# Substitutions in a minibinder against SixA

The target was the phosphohistidine phosphatase SixA from *Jeotgalibaca dankookensis*.

Target sequence: MEGSLYLIRHGKAGAAQRGKNDFYRPLTEVGQTEWREFLQTMKPLIETEDLHVWTSPLLRAKQTTDIFNETFQIDSSTEKDFLVNGDLQACLKNLQELEQPFRVACIGHEPYLTAWLSELTGKRVKVDKGTILKIDFKDNRATLDWRQSSNRKSLFN

Starting binder sequence: MELTPKEIMELYLEKLRKLKAEIDELEAKKGAKADKKRLKELKEEKFKVRHAKHDFVLKVHGGDV

Computed backbone of the complex, before any changes:
């Protein structure tokens, strides 16, 4: 299996609230603005030719995906349940089915993205909201190429 | 002995995988009215299981998923 995989944690959203349907929790206005501005700086680093965009069906992930697609002039995305379910094996199966080399962006959630990175590459990093991990596959080996984050916390520490 | 959070998550994933497989099989077979009712029931069950899993994750991981 050979290609580039961008794992993306959705942008900043409001706090989760017990008893509310968490699937409809949206990005904050600040979260949308920070994500949009950050993506301008990512244009040289993201290879968009024949890029497939896969998104969690949750509203905050879909909003993150919409801003991504606007920035990179991509006209479609596909909802994938494995991004909300945390099913790495289903994700790998879907990658295997693409023409190789693949280029795929996945917009999803913690705690799954940290776990996926560790399982794929052995790297243990914190994945803050609005973080992009670029993972390269070659000869069925996955390596972390880079990590970039829009997180204000990392900018002020 | 009680199940660990990891074991509980694995049970949820197994259930979701089985529901997806049955839904995909039915969606490949068009036509019968009984198939449409069963498909609706399976999609509703998948929705409930996915939400239960998500709520469990929020509880275990302190709410920032």
């Amino acid at each position: 299996m050979e290609g580039s995989l961008y794992l993306i944690r959705h942008g900043k959203a409001g706090a989760a609230q017990r008893g509310k349907n968490d699937f409809y929790r949206p990005l904050t206005e600040v979260g949308q603005t920070e994500w949009r501005e950050f993506l301008q700086t990512m244009k040289p680093l993201i290879e968009t030719e024949d890029l497939h965009v896969w998104t969690s069906p949750l509203l905050r992930a879909k909003q993150t995906t919409d801003i991504f697609n606007e920035t990179f002039q991509i006209d479609s995305s596909t909802e994938k349940d494995f991004l909300v379910n945390g099913d790495l094996q289903a994700c790998l199966k879907n990658l295997q089915e693409l023409e190789q080399p693949f280029r795929v962006a996945c917009i999803g959630h913690e705690p799954y993205l940290t776990a996926w990175l560790s399982e794929l590459t052995g790297k243990r990093v914190k994945v803050d909201k609005g973080t992009i991990l670029k993972i390269d596959f070659k000869d069925n080996r996955a390596t972390l190429d880079w990590r970039q984050s829009s997180n204000r916390k990392s900018l002020f520490n | 002995m009680e199940l660990t959070p990891k074991e509980i998550m694995e049970l949820y994933l197994e259930k979701l995988r089985k529901l997806k497989a049955e839904i995909d099989e039915l969606e490949a077979k068009k036509g019968a009215k009984a198939d449409k009712k069963r498909l609706k029931e399976l999609k509703e069950e998948k929705f409930k299981v996915r939400h239960a899993k998500h709520d469990f994750v929020l509880k275990v991981h302190g709410g920032d998923v």

All structures and outcomes here were predicted by computation and assessed at the binding interface, not measured.

## D64E

Asp64, in the binder's tail, formed salt bridges with the target's Arg9 and Lys129 and a backbone hydrogen bond to Arg9. With glutamate there, the mutant ranked far lower than the baseline, the best design so far. It could not be placed reliably on the target. Glutamate keeps the charge but adds a carbon, so this site may require aspartate's shorter reach.

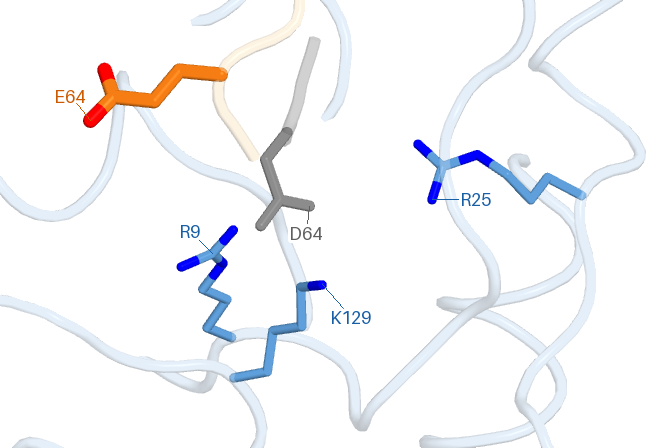
D64E laid onto the baseline pose near target Arg9, Arg25 and Lys129, with the old side chain gray, the new one orange and target residues blue. Dashes in these pictures mark polar contacts in a single prediction; the discussion ignores those that don't recur across predictions.

## R50F, H61E and G63H

In the binder's second helix, Arg50 paired with the target's Asp81 and lay against Phe23, while His61 rested on target Pro111. Gly63, in the tail, grazed target Ala16 and Arg25. Together the substitutions ranked much lower, with no dependable pose. A lost salt bridge, a new charge beside proline or a stiffer tail could each have contributed.

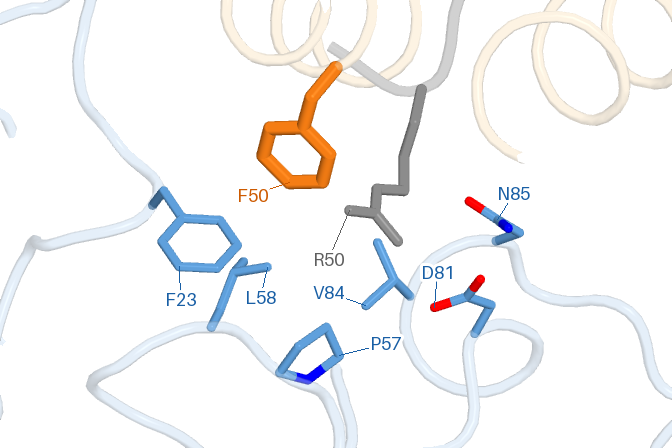
R50F with target residues including Phe23, Asp81 and Val84.

## H54R

Binder His54, on the second helix, hydrogen-bonded to the target's Asp22 and packed against both Asp22 and Phe23. Arginine dropped the design far down the ranking and left its position uncertain. Although arginine can pair with aspartate, its long chain probably could not reproduce the fit of a compact ring that both bonds and packs.

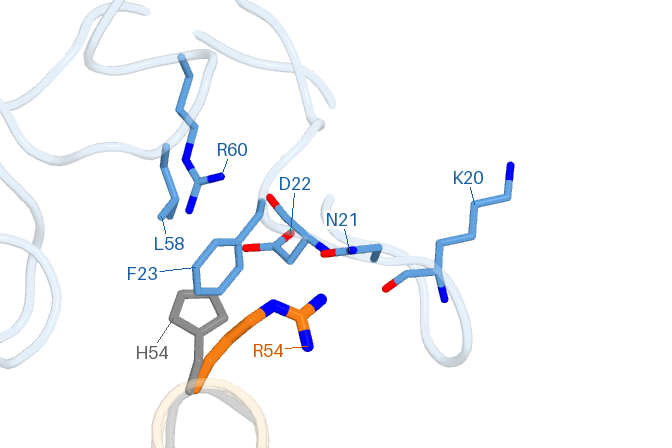
H54R overlaid on the baseline pose, with target residues including Asn21, Asp22 and Phe23.

## R17M and H61K

These substitutions replaced the binder's Arg17, a first-helix salt-bridge partner of target Asp87, and His61, which covered target Pro111. The mutant ranked far lower, and no trustworthy arrangement emerged. Methionine cannot pair charges and lysine offers proline no flat face, but their effects could not be separated.

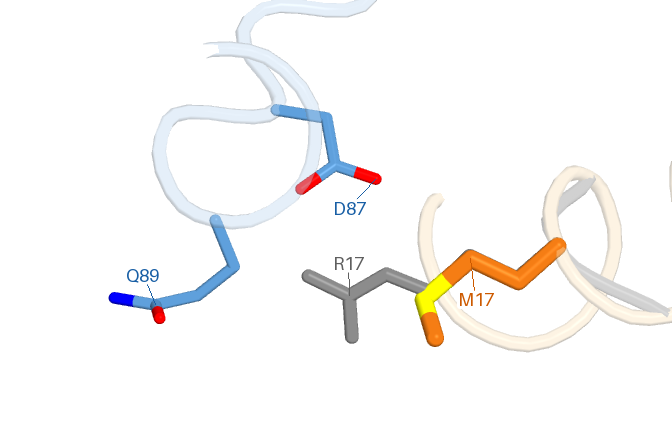
R17M superimposed on the baseline pose beside target Asp87 and Gln89.

## L13V and H61F

Leu13, on the binder's first helix, leaned on the target's Asn85 and Asp87, and His61 met target Pro111. This pair ranked lower, with its binding pose unresolved. Valine may have been too short, or phenylalanine a poor stand-in for the more polar histidine.

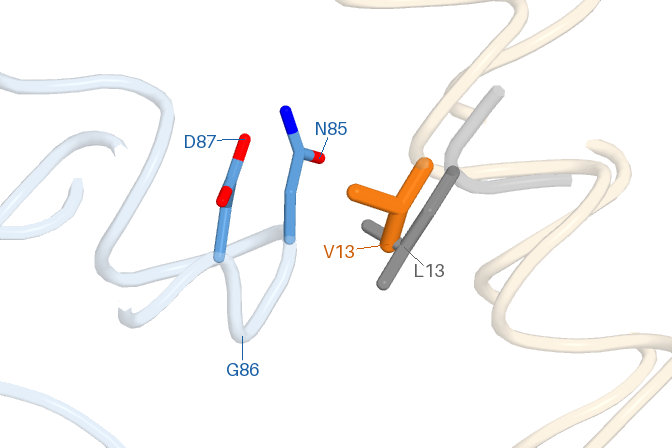
L13V next to target Asn85, Gly86 and Asp87.

## H51M and H61F

Here the same substitution of His61, over target Pro111, accompanied one at binder His51, which packed against target Phe23 from the second helix. The result was a lower rank and no reliable pose. H61F was common to both mutants and so a suspect, but it was never tested alone.

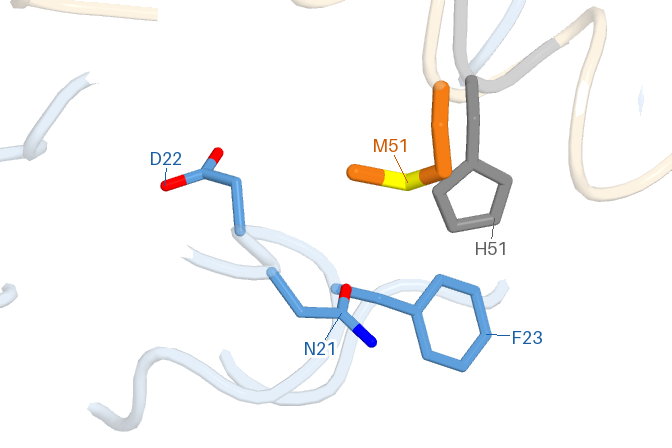
H51M near target Asn21, Asp22 and Phe23.

## K46A and K53P

Both lysines sat on the binder's second helix. Lys46 formed a salt bridge with target Asp81, while Lys53 lay along target Asn85 and hydrogen-bonded to its backbone and to Tyr112. The mutant ranked far below the baseline and had no convincing placement. Neither replacement can make those interactions, and proline may also have bent the helix.

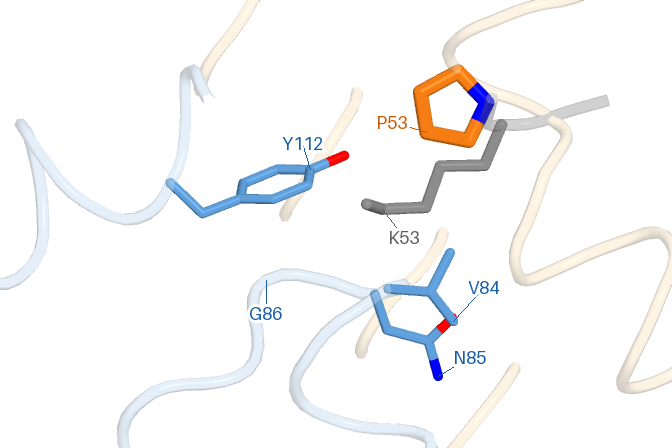
K53P set onto the baseline pose, with target Val84, Asn85, Gly86 and Tyr112.

## H54Y, H61N and D64S

This mutant altered the binder's His54 at target Asp22 and Phe23, His61 at Pro111, and Asp64 at Arg9 and Lys129. Its rank was much lower, and its docking was uncertain. Positions 54 and 64 had each proved sensitive alone, so tyrosine's bulk and serine's missing charge were both plausible causes.

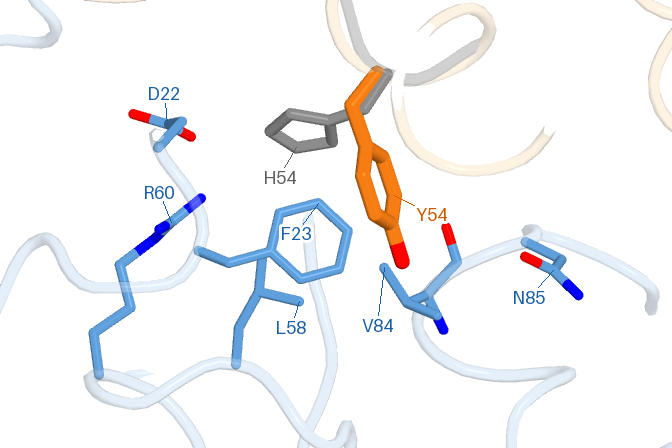
H54Y laid over the baseline pose, with target residues including Asp22, Phe23 and Arg60.

## L58F and K59E

Late in the binder's second helix, Leu58 packed against target Asp22, while Lys59 had no consistent partner. The mutant ranked higher and became the baseline.

Phe58 kept the Asp22 contact and also reached target Ala16, and Glu59 settled against target Arg18. The broader ring probably covered more of this loop, while the charge reversal suited the nearby arginine, though neither was tested separately. The gain came even though binder Asp64 lost its salt bridge to target Lys129 and binder Val65 its packing against target His109.

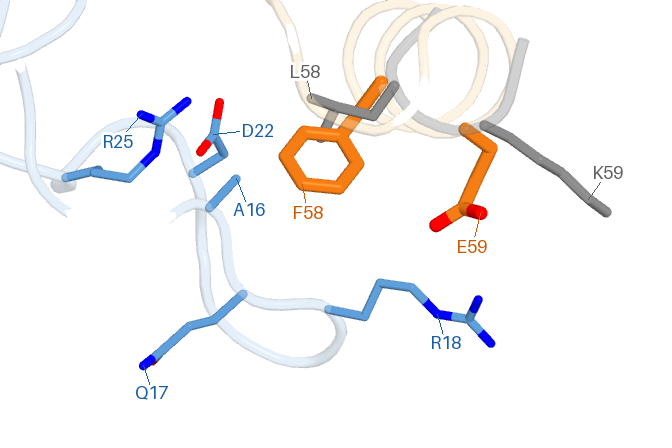
L58F and K59E beside target residues including Ala16, Arg18 and Asp22.

## L13K and H51N

In the new baseline, binder Leu13 touched target Asn85 and binder His51 touched target Phe23. Substituting both gave a far lower rank, without a credible pose. Lysine put a charge at a packing position and asparagine removed a ring, and either might have loosened the fit.

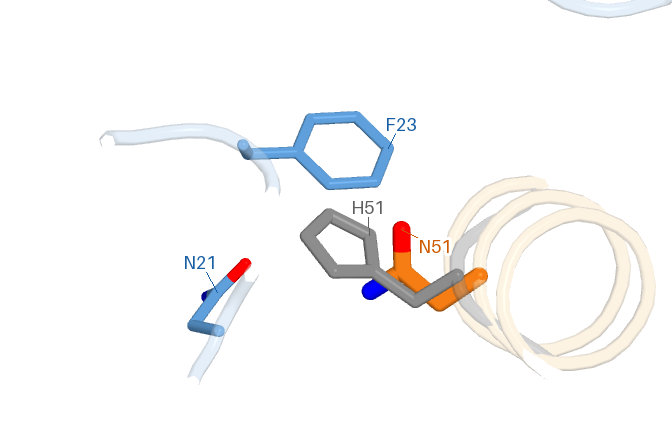
H51N alongside target Asn21 and Phe23.

## K46W, R50D and F58Y

Binder Lys46 and Arg50 both paired with target Asp81, and Arg50 also packed against Phe23 and Val84. Binder Phe58 covered target Ala16 and Asp22. The mutant ranked much lower and could not be positioned with confidence. Removing both positive charges and placing an acid near Asp81 may have caused repulsion, although the tryptophan or the tyrosine hydroxyl could also have interfered.

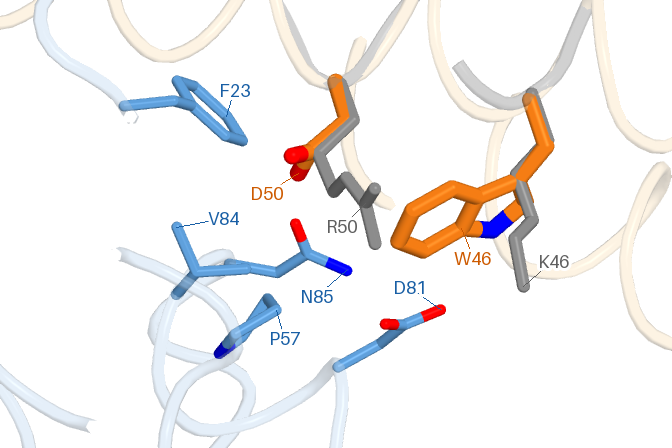
R50D and K46W overlaid on the baseline pose, with target residues including Phe23, Asp81 and Val84.

## K46H

This time the binder's Lys46, salt-bridged to target Asp81, was substituted alone. The rank stayed about level, and the baseline was kept. His46 only brushed Asp81, and binder Leu13 and Lys53 stopped packing against target Asn85. The Lys46 bridge thus seemed dispensable, perhaps because binder Arg50 was still available to Asp81.

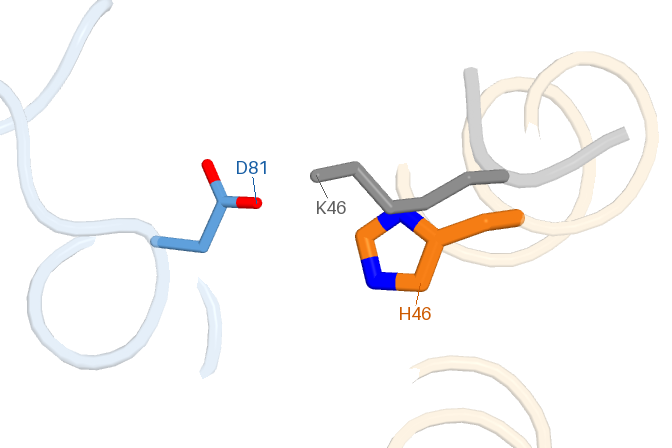
K46H near target Asp81.

## L13F

Binder Leu13, which rested on target Asn85, became phenylalanine. This mutant ranked lower. Phe13 still met Asn85 and added target Gly86, so the contacts alone did not explain the drop. Alongside the valine and lysine mutants, it suggested that leucine's shape suited this spot.

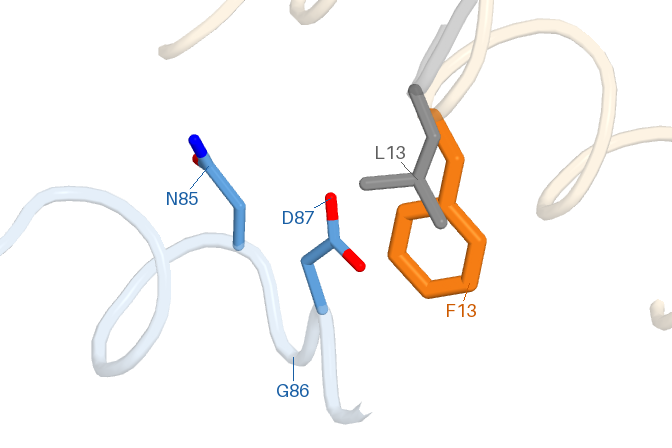
L13F with target Asn85, Gly86 and Asp87.

## E14M

Glu14, on the binder's first helix, made no lasting contact with the target. Methionine there ranked higher and was carried into the baseline. Met14 had no persistent target partner either, so any benefit was presumably indirect, perhaps through helix stability or the removal of a negative charge.

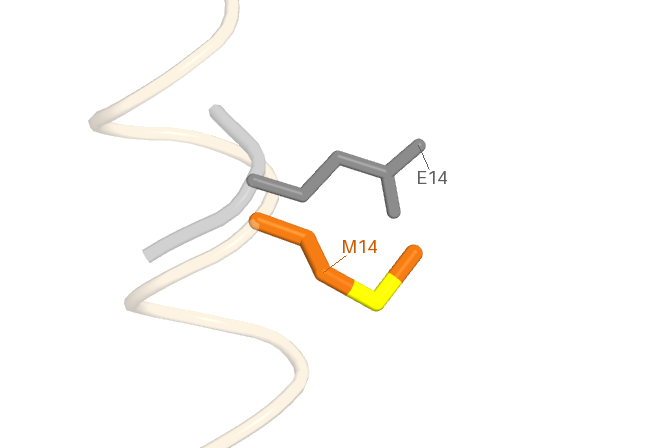
E14M, with no target residue near enough to be drawn.

## E2N, K33G and R50M

Glu2 in the binder's opening loop and Lys33 in its second helix had no regular target contacts. Arg50 bridged to target Asp81 and packed against Phe23 and Val84. The mutant ranked higher, and all its substitutions joined the baseline.

Asn2 and Gly33 stayed clear of the target, while Met50 packed against Asp81 in place of arginine's contacts. A positive charge at position 50 was evidently not essential, possibly because Lys46 remained. The contacts did not account for the gain, and no single substitution could be credited.

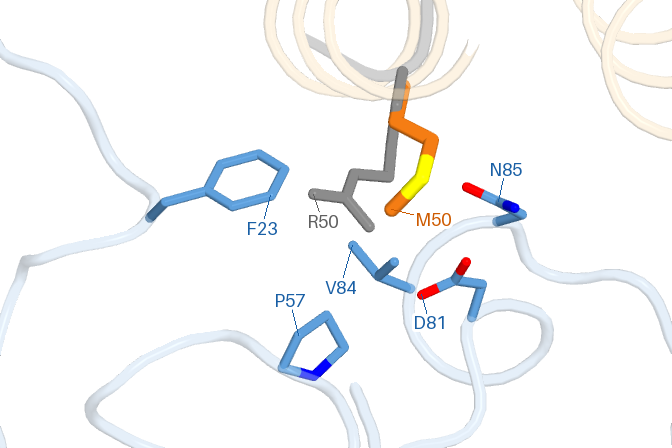
R50M with target residues including Phe23, Asp81 and Val84.

## K53I

Binder Lys53 hydrogen-bonded to the target's Tyr112 and to the backbone of Asn85. Isoleucine ranked far lower. Ile53 packed against Asn85 but made neither bond. Elsewhere, binder His51 gained a hydrogen bond to target Asn21, and binder Asp64 lost a salt bridge that the baseline had made with target Lys126. As with the proline mutant, the likely problem was the loss of a long side chain able to donate hydrogen bonds.

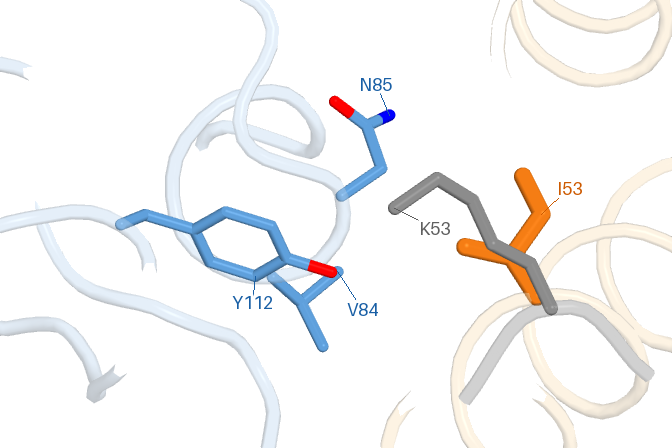
K53I beside target Val84, Asn85 and Tyr112.

## The final design

The best design carried E2N, E14M, K33G, R50M, L58F and K59E. It ranked far higher than the starting binder and had a confidently predicted interface, in which binder Glu59 formed a salt bridge with target Arg18.

Final binder sequence: MNLTPKEIMELYLMKLRKLKAEIDELEAKKGAGADKKRLKELKEEKFKVMHAKHDFVFEVHGGDV

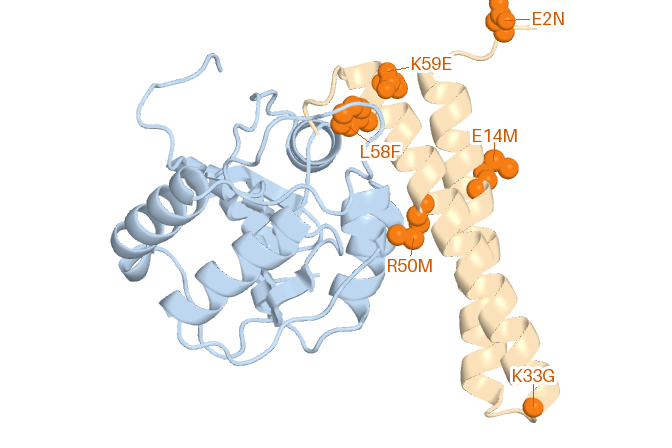
The whole final complex, with the target pale blue, the binder pale orange and side chains that differ from the start as orange spheres.

## What SixA wants from a binder

The predictions most clearly favored a long hydrogen-bond donor at binder position 53 for target Asn85 and Tyr112, histidine at 54 for Asp22 and Phe23, and a short acid at 64 for Arg9 and a nearby lysine. Leucine was preferred at 13, against Asn85. Phenylalanine at 58 and glutamate at 59 were favored as a pair along the target loop bearing Ala16, Arg18 and Asp22.

The binder also retained Arg17 at target Asp87, His51 at Phe23 and His61 at Pro111, though these were only ever changed in combinations. Its Leu16 on target Asn85, Val57 on Pro111 and Val65 backbone bonds to His10 and Arg60 went untested. Near target Asp81, either binder Lys46 or Arg50 could be replaced in some mutants, but the mutant lacking both, with an acid at 50, ranked far lower.

The predictions argued against lengthening binder Asp64, enlarging Leu13 or His54, and trading the hydrogen bonds of Lys53 for hydrophobic packing.